The target is a protein from a protein/DNA complex, annotated with a catalytic motif and a DNA-binding helix-turn-helix.

Target sequence: MKKKKKKEPPLKTNKYRGEKWFPLLGHEKMYEISDYGRLKQIRTSSGQLIKIIQKGIKLKRNGRKELIVNVVSPKTGIANYVPLRFLMEMQFFDRQYVKPIDGDYTNLKLSNLVLVKIKKRTAIAKELL

Starting minibinder sequence: ESLRVQVLGVSADLRLLKSKIRLKRAGGQKASEAEIREFRRLAREAERILRRMPPGKEKNQMRRLFDNLRRKIEKPAGVKLPQ

A model of the two together, with the target as the first chain:
Amino acid sequence: MKKKKKKEPPLKTNKYRGEKWFPLLGHEKMYEISDYGRLKQIRTSSGQLIKIIQKGIKLKRNGRKELIVNVVSPKTGIANYVPLRFLMEMQFFDRQYVKPIDGDYTNLKLSNLVLVKIKKRTAIAKELL
Amino acid sequence: ESLRVQVLGVSADLRLLKSKIRLKRAGGQKASEAEIREFRRLAREAERILRRMPPGKEKNQMRRLFDNLRRKIEKPAGVKLPQ
């Protein structure tokens, strides 16, 4: 069987000058997320980097590309692919929707994201927190 | 670095501090003096940034995010910050 999505090459751990890392809300023992839109897995006992989470690409019906990542839910223990944009919304924007300033949904640097409206997120996004 | 990005970064640091203080309270412990000092420092920084933001929708959104977060920390930390 063929895989449906293309993996993005892994990013180097030290690629972005000034990059800040934050424990991922709701997953603080397992993941950190950065203001450059990167996700890393850490060892719970030490905080040591295990790996940078590789981004998948999902092609939307409108031709838009969006990044997805495989994240373990703390409530179910089950890994699911979620849009990386959703993680940025939860971490930095209090679960509110954002859009990229440059229109590129694969550019998830915090400096490229702005709020579009103030409302509750979908149930799946709430579950990941 | 834009003012919006600066306040979002400070707010993310505050959300992490909130999580730490709430966990300690659930375990029967009070926020430490160092944690309360850090809360005050971050809140002052956010207020400085917010005051520099031009009036408008974006400032109102950032103000709301910060004010909600501040209240969520004040209660478990047992402090009330000046406006």

All structures and effects on binding described here are computed predictions, not laboratory measurements.

The first variant makes the edits A12->V and A26->G in the binder's first helix. A12 rests against the target's F22 and F92, while A26 has no lasting contact. For this pair, predicted binding is lower, and the starting design remains the incumbent, the best so far. The variant cannot be placed reliably on the target. Valine may crowd the aromatic rings, or glycine may loosen the helix.

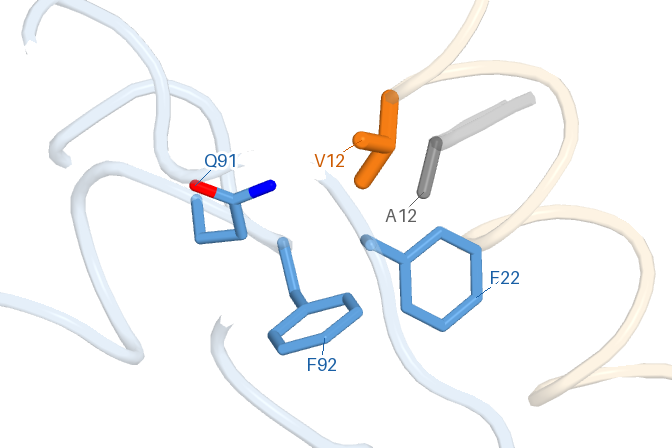
A12->V beside target F22, Q91 and F92, with the old side chain in gray, the new one in orange and target residues in blue. These views use one predicted model apiece and draw its polar contacts as dashes; the text goes by what most predictions agree on, which may be fewer bonds.

L8->V alters a first-helix leucine that lies against the target's F93 and L110. On the predicted evidence, the edit is a large loss for binding and is discarded. No dependable arrangement of the complex emerges. Valine is still hydrophobic, but it is shorter and less suited to a helix, so it probably fails to fill the space that leucine occupies.

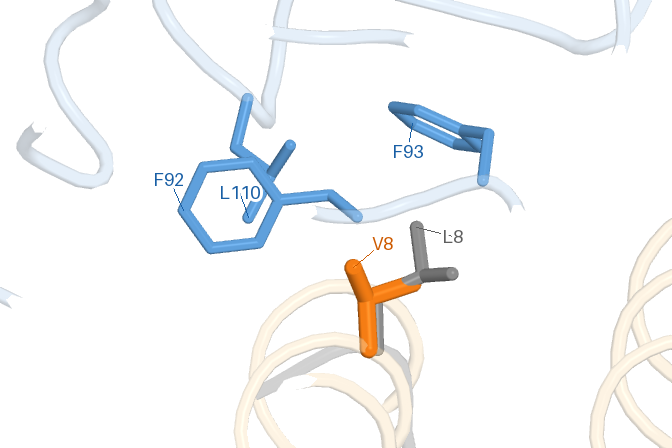
L8->V with target F92, F93 and L110.

R4->M and L16->V come together. Binder R4 hydrogen-bonds to the backbone of target L113, and binder L16 leans on target F22 and P23. When the pair is tried, modelled binding drops, and the incumbent stays. The binder's placement becomes uncertain. Methionine cannot donate arginine's hydrogen bond and valine offers less hydrophobic reach, but their effects cannot be separated here.

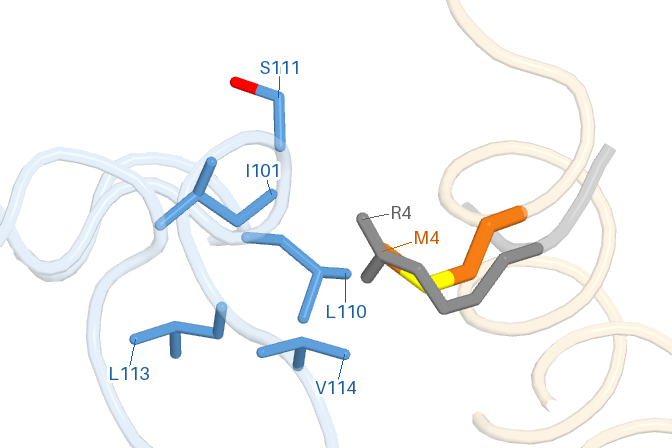
R4->M with target I101, L110, S111, L113 and V114.

K57->R, in a binder loop, and L69->N, in the third helix, replace residues with no persistent target contact. With both in place, predicted binding is much stronger, and this variant becomes the incumbent. R57 only grazes target L115, as N69 does target D94. Elsewhere, binder D13 settles against target F22, and binder R15 trades its salt bridge with target D94 for hydrogen bonds to the backbone of Q91 and F92. The edited residues' faint contacts hardly explain so large a gain, which may be indirect.

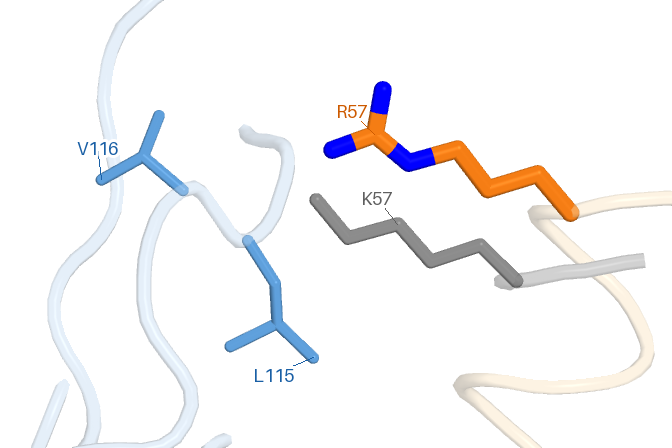
K57->R with target L115 and V116.

A12->F puts an aromatic ring where the binder's alanine meets target F22 and F92. For this edit, computed binding is far lower, and alanine is kept. The model finds no convincing way to dock the variant. An aromatic neighborhood might seem to invite another ring, but the helix apparently sits too close to the target to admit one.

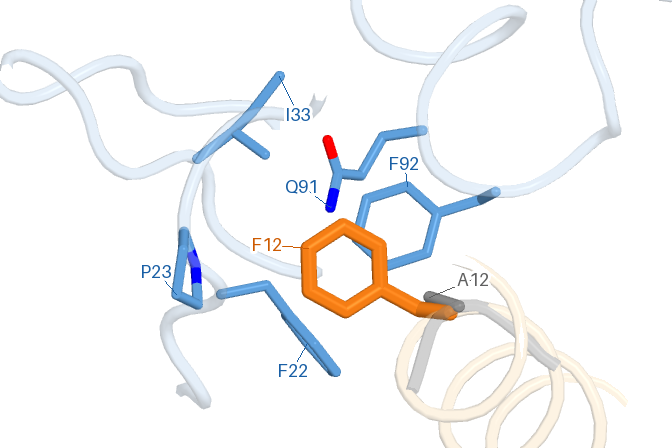
A12->F laid onto the earlier design's pose, with target F22, P23, I33, Q91 and F92.

The next variant combines A12->F, facing target F22 and F92, with F66->Y, at a third-helix position that makes no regular target contact. The prediction marks the combination as a heavy loss for binding, and neither edit is retained. Again the complex is poorly defined. The ring at position 12 is sufficient explanation, so little can be learned about the tyrosine.

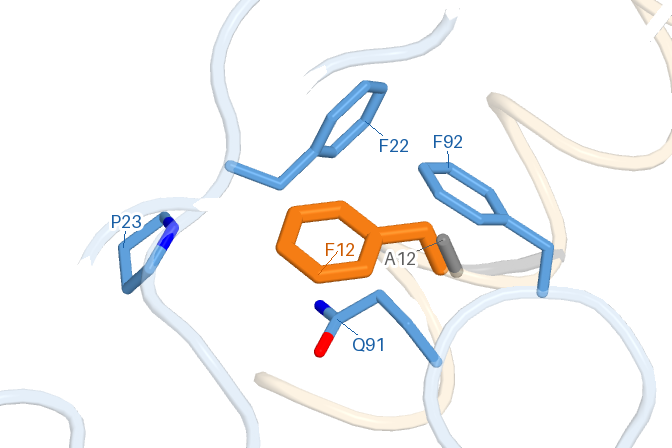
A12->F laid onto the earlier design's pose, with target F22, P23, Q91 and F92.

A12->F is then paired with R4->M. In the incumbent, A12 touches target F22 and F92, and R4 hydrogen-bonds to the target backbone at L110, S111 and L113. On trying the pair, binding falls sharply, per the model, and the incumbent stands. No trustworthy placement is found. Likely crowding at position 12 masks whatever the methionine does.

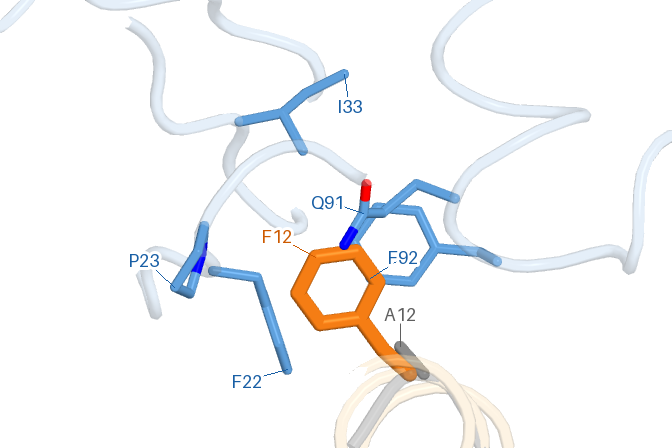
A12->F, from the variant with R4->M, laid onto the earlier design's pose among target F22, P23, I33, Q91 and F92.

S19->R lengthens a first-helix residue that only brushes target L25 and E28. With arginine in place, predicted binding is stronger, and the variant takes over as incumbent. R19 lies along L25 and forms a salt bridge with E28. Both parts of the side chain appear useful: the hydrocarbon stem covers the leucine, and the positive tip reaches a carboxylate that serine could scarcely approach.

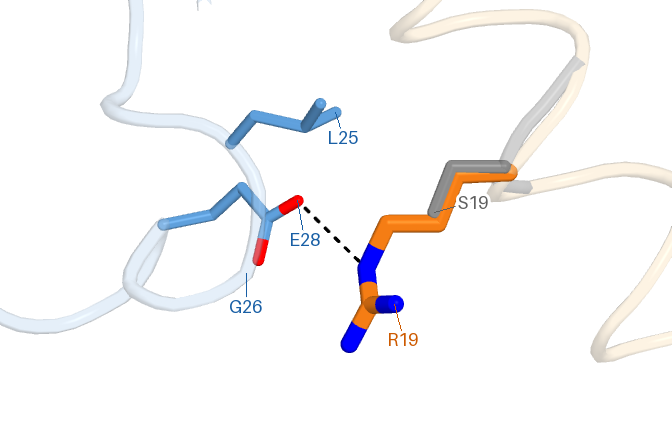
S19->R with target L25, G26 and E28.

L16->K and L65->Y change two binder leucines. L16 now rests on target P23 and L25, while L65, in the third helix, lightly meets target F92, F93, D94 and Q96. For these edits, expected binding is much lower, and both are dropped. The variant has no well-defined position on the target. A charge on a hydrophobic patch and a bulky ring in place of leucine are both plausible causes.

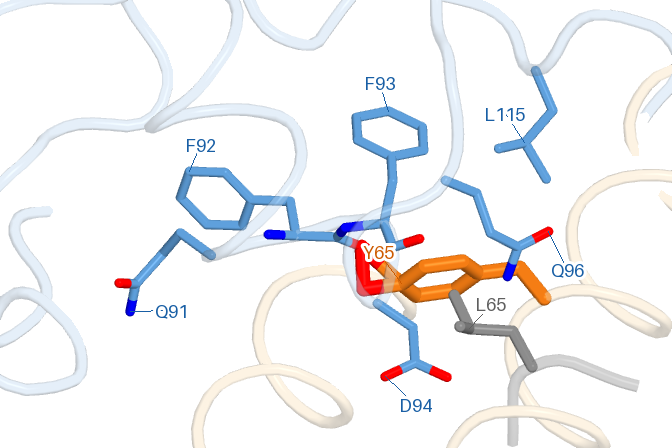
L65->Y with target Q91, F92, F93, D94, Q96 and L115.

G9->R and K18->R both fall in the binder's first helix. G9 makes glancing contact with target F22, and K18 has no settled partner. By the model's account, the pair is a gain for binding, and the incumbent now carries both. R9 lies against target K20 and F22 and forms a salt bridge with D35, while R18 forms one with target D94. Binder A12 adds contact with target Q91. Binder R15 leaves Q91 and F92 to lie on L25 and pair with D94 again. Reaching acidic residues probably helps, as may replacing glycine within a helix, but neither edit can claim the credit alone.

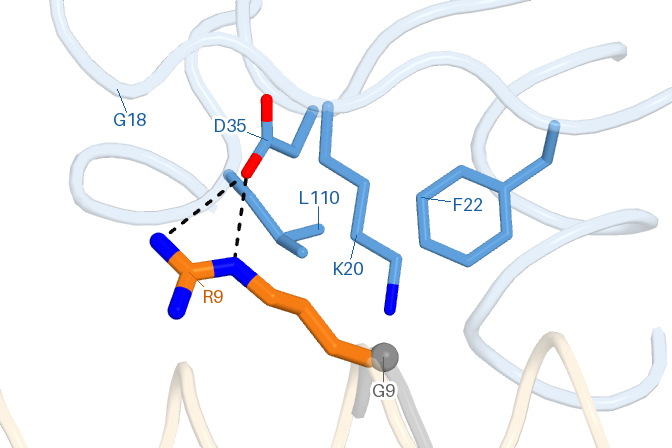
G9->R with target G18, K20, F22, D35 and L110.

R18->V and R64->Y replace the binder arginine paired with target D94 and a third-helix arginine that rests on target I118. When they are tried, predicted binding drops, so both arginines stay. V18 loses touch with the target, whereas Y64 keeps the contact with I118. Binder A12 parts from target Q91, and relief of a like-charge encounter between binder K72 and target K120 does not make up the deficit. The missing salt bridge is a reasonable suspect, though the tyrosine may contribute.

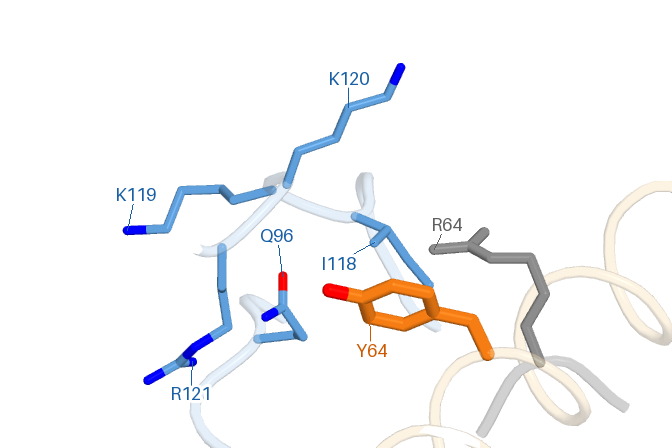
R64->Y with target Q96, I118, K119, K120 and R121.

R4->I exchanges the binder side chain that hydrogen-bonds to the backbone of target L110, S111 and L113. With isoleucine in place, predicted binding is about the same as for the incumbent, which is retained. I4 makes no sustained contact, while binder S11 gains a hydrogen bond to the backbone of target F92. The arginine's bonds thus seem dispensable or readily offset. This shifts suspicion for the earlier R4->M and L16->V result toward the valine, without proving it.

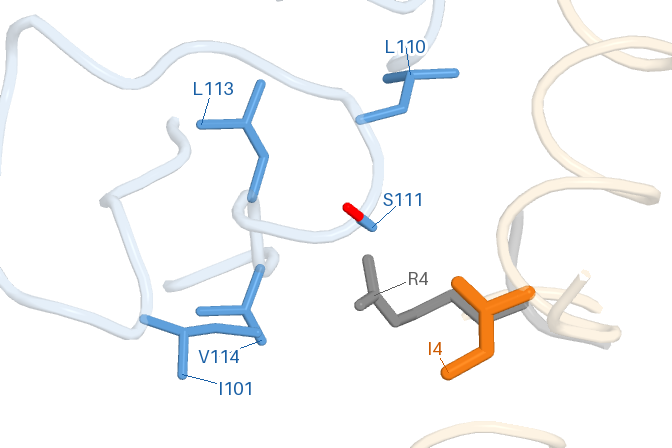
R4->I with target I101, L110, S111, L113 and V114.

L65->F enlarges the third-helix residue that sits against target F93. For this edit, modelled binding is far lower, and leucine stays. F65 touches both F93 and D94, but the first helix pays: binder R4 loses its bond to target L110, A12 leaves target Q91, and R15 moves from target L25 to the backbone of Q91 and F92. The rigid ring may disturb how the helices sit together on the target. More contact at the edited position need not mean a better interface.

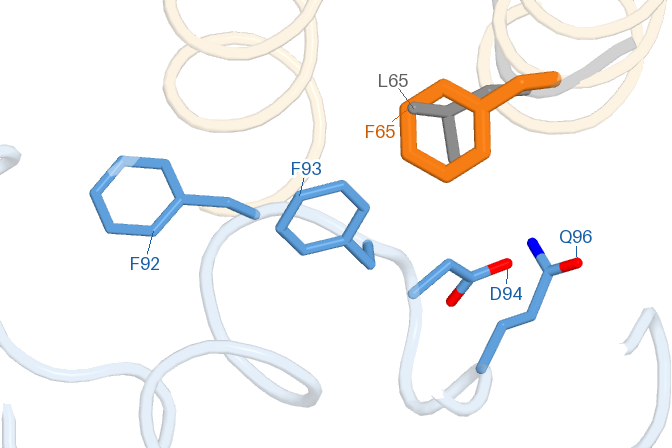
L65->F with target F92, F93, D94 and Q96.

R9->P and R19->T are made together. Binder R9 contacts target K20, F22 and D35. Binder R19 lies on target L25 and G26, pairs with E28 and hydrogen-bonds to the backbone of L129. The calculation makes this a major loss for binding, and the incumbent is unchanged. P9 touches target F22 and L110, T19 merely skims L25 and E28, and both salt bridges vanish. Binder R4 and V5 also lose their hold on target L110. Lost charge pairing and proline's tendency to distort a helix probably both matter.

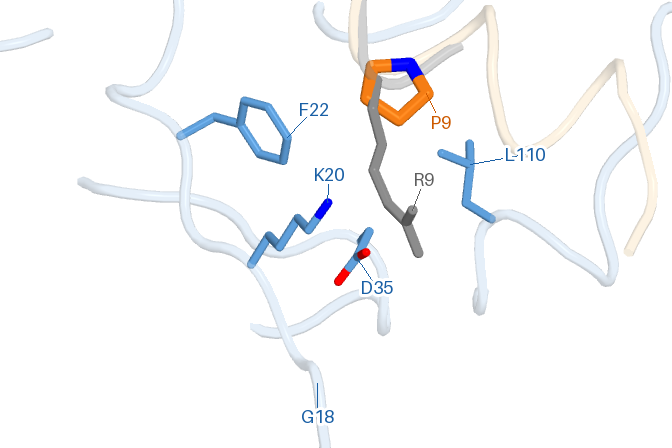
R9->P with target G18, K20, F22, D35 and L110.

R19->Q accompanies L65->F, changing the binder residue that spans target L25, G26, E28 and L129 and the one that meets target F93. On trying them, predicted binding drops steeply, and neither is adopted. Q19 keeps only its contact with L25, as a neutral amide cannot form the salt bridge. F65 spreads over target F93, D94 and L115, and the first helix rearranges as it did with L65->F alone. Since that edit is already very costly, glutamine's share is unknown.

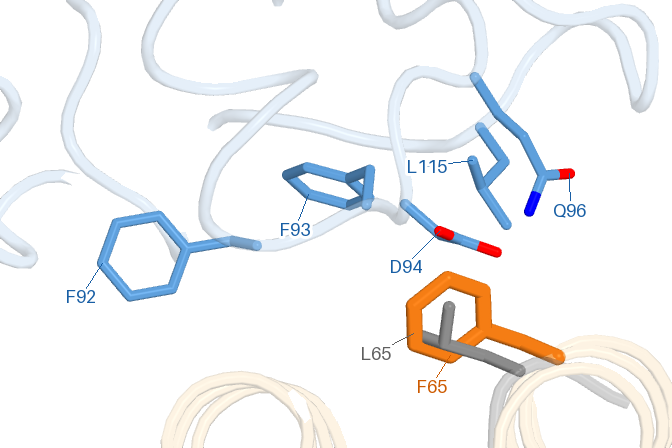
L65->F, from the variant with R19->Q, beside target F92, F93, D94, Q96 and L115.

L16->K is next combined with L65->V, altering the binder's contacts with target P23 and L25 and with target F93, respectively. With these in place, expected binding is much weaker than for the incumbent, which remains. The docking is too uncertain to read contacts from. Both variants containing lysine at position 16 behave this way, which suggests that charge is unwelcome there, although each also gives up L65.

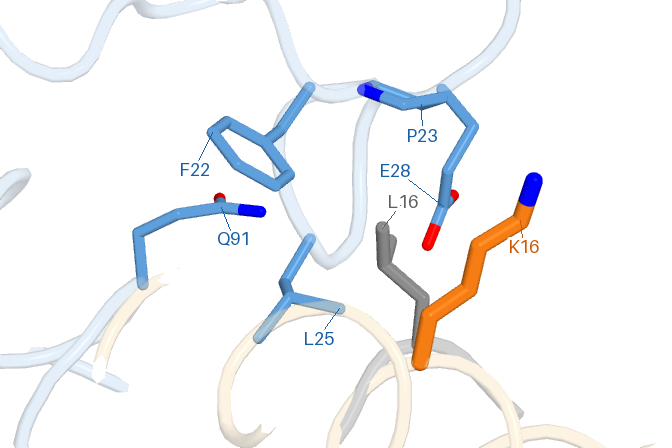
L16->K with target F22, P23, L25, E28 and Q91.

L16->F and L65->F make the same two leucines aromatic, one facing target P23 and L25 and the other target F93. For this pair, predicted binding is far lower, and both leucines are kept. F16 retains P23 but exchanges L25 for E28, a poor partner for a nonpolar ring, and F65 touches F93 and D94. Binder R15 loses target L25 and its salt bridge with D94. L65->F could account for the decline by itself, so the cost of F16 remains open.

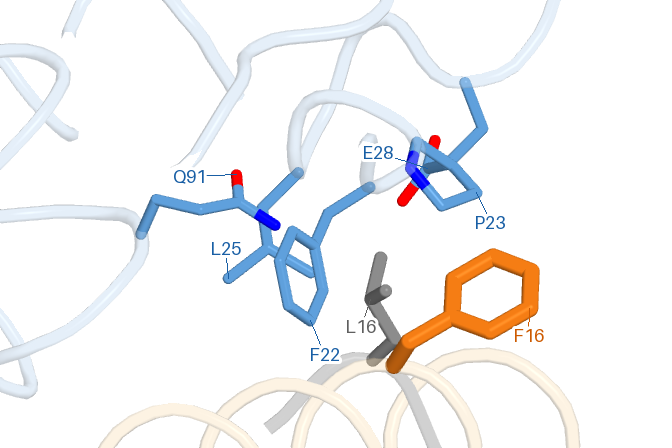
L16->F with target F22, P23, L25, E28 and Q91.

E1->R changes the binder's first residue, which has no stable contact, and D13->E extends a first-helix residue lying against target F22. In the prediction, the pair is a non-event for binding and is not carried forward. Binder R1 and R9 hydrogen-bond to the backbone of target G18, and E13 keeps F22 while forming a salt bridge with target K20. These additions bring no evident benefit, perhaps because exposed polar groups are already well satisfied by water.

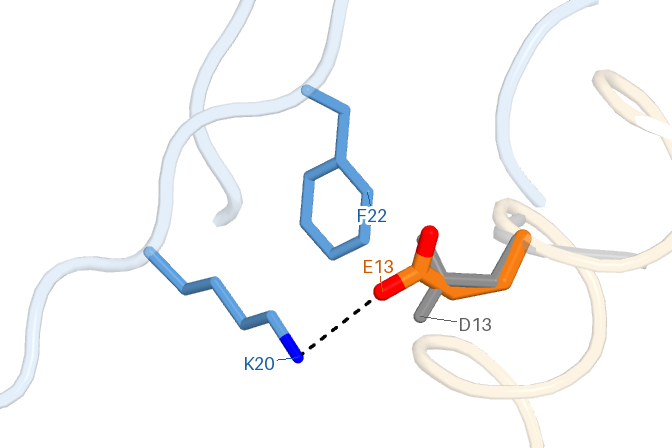
D13->E with target K20 and F22.

The best design overall carries K57->R, L69->N, S19->R, G9->R and K18->R. It is predicted to bind far better than the starting design, and its interface is modelled with confidence.

Final sequence: ESLRVQVLRVSADLRLLRRKIRLKRAGGQKASEAEIREFRRLAREAERILRRMPPGREKNQMRRLFDNNRRKIEKPAGVKLPQ

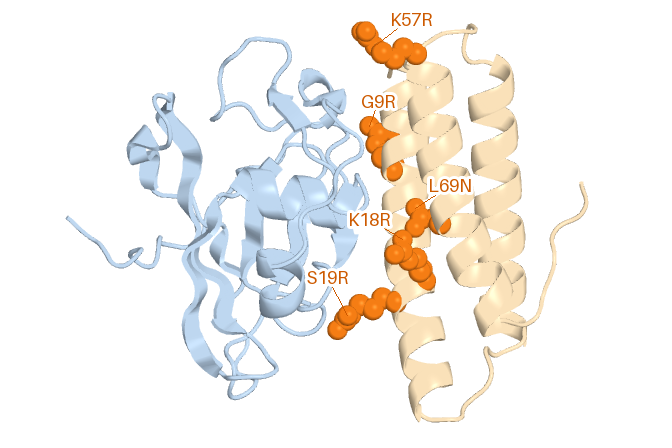
The whole final complex, with the target in pale blue, the binder in pale orange and the side chains that differ from the start as orange spheres.

The predictions favor a binder whose first helix fits closely over the target's hydrophobic patch, supported by the third helix. Binder position 8 wants leucine against target F93 and L110, position 12 a small alanine against F22 and F92, and position 65 leucine against F93. Leucine is also the safest choice at position 16, over target P23 and L25, although it was only changed alongside other residues.

Around this core, the predictions favor long, positive side chains that reach the target's acids: binder R19 to E28, R9 to D35, and R15 and R18 to D94. Among these, only R19 has a benefit shown in isolation. R57 and N69 are worth keeping as a pair, though their contacts do not explain their advantage. Position 4 tolerates isoleucine, and the added polar contacts at positions 1 and 13 bring no predicted gain.

The clearest things to avoid are phenylalanine at binder positions 12 or 65 and a shortened side chain at position 8. On the less direct evidence of paired edits, the predictions also disfavor lysine at position 16, proline at position 9, and giving up the arginines that pair with the target's acids.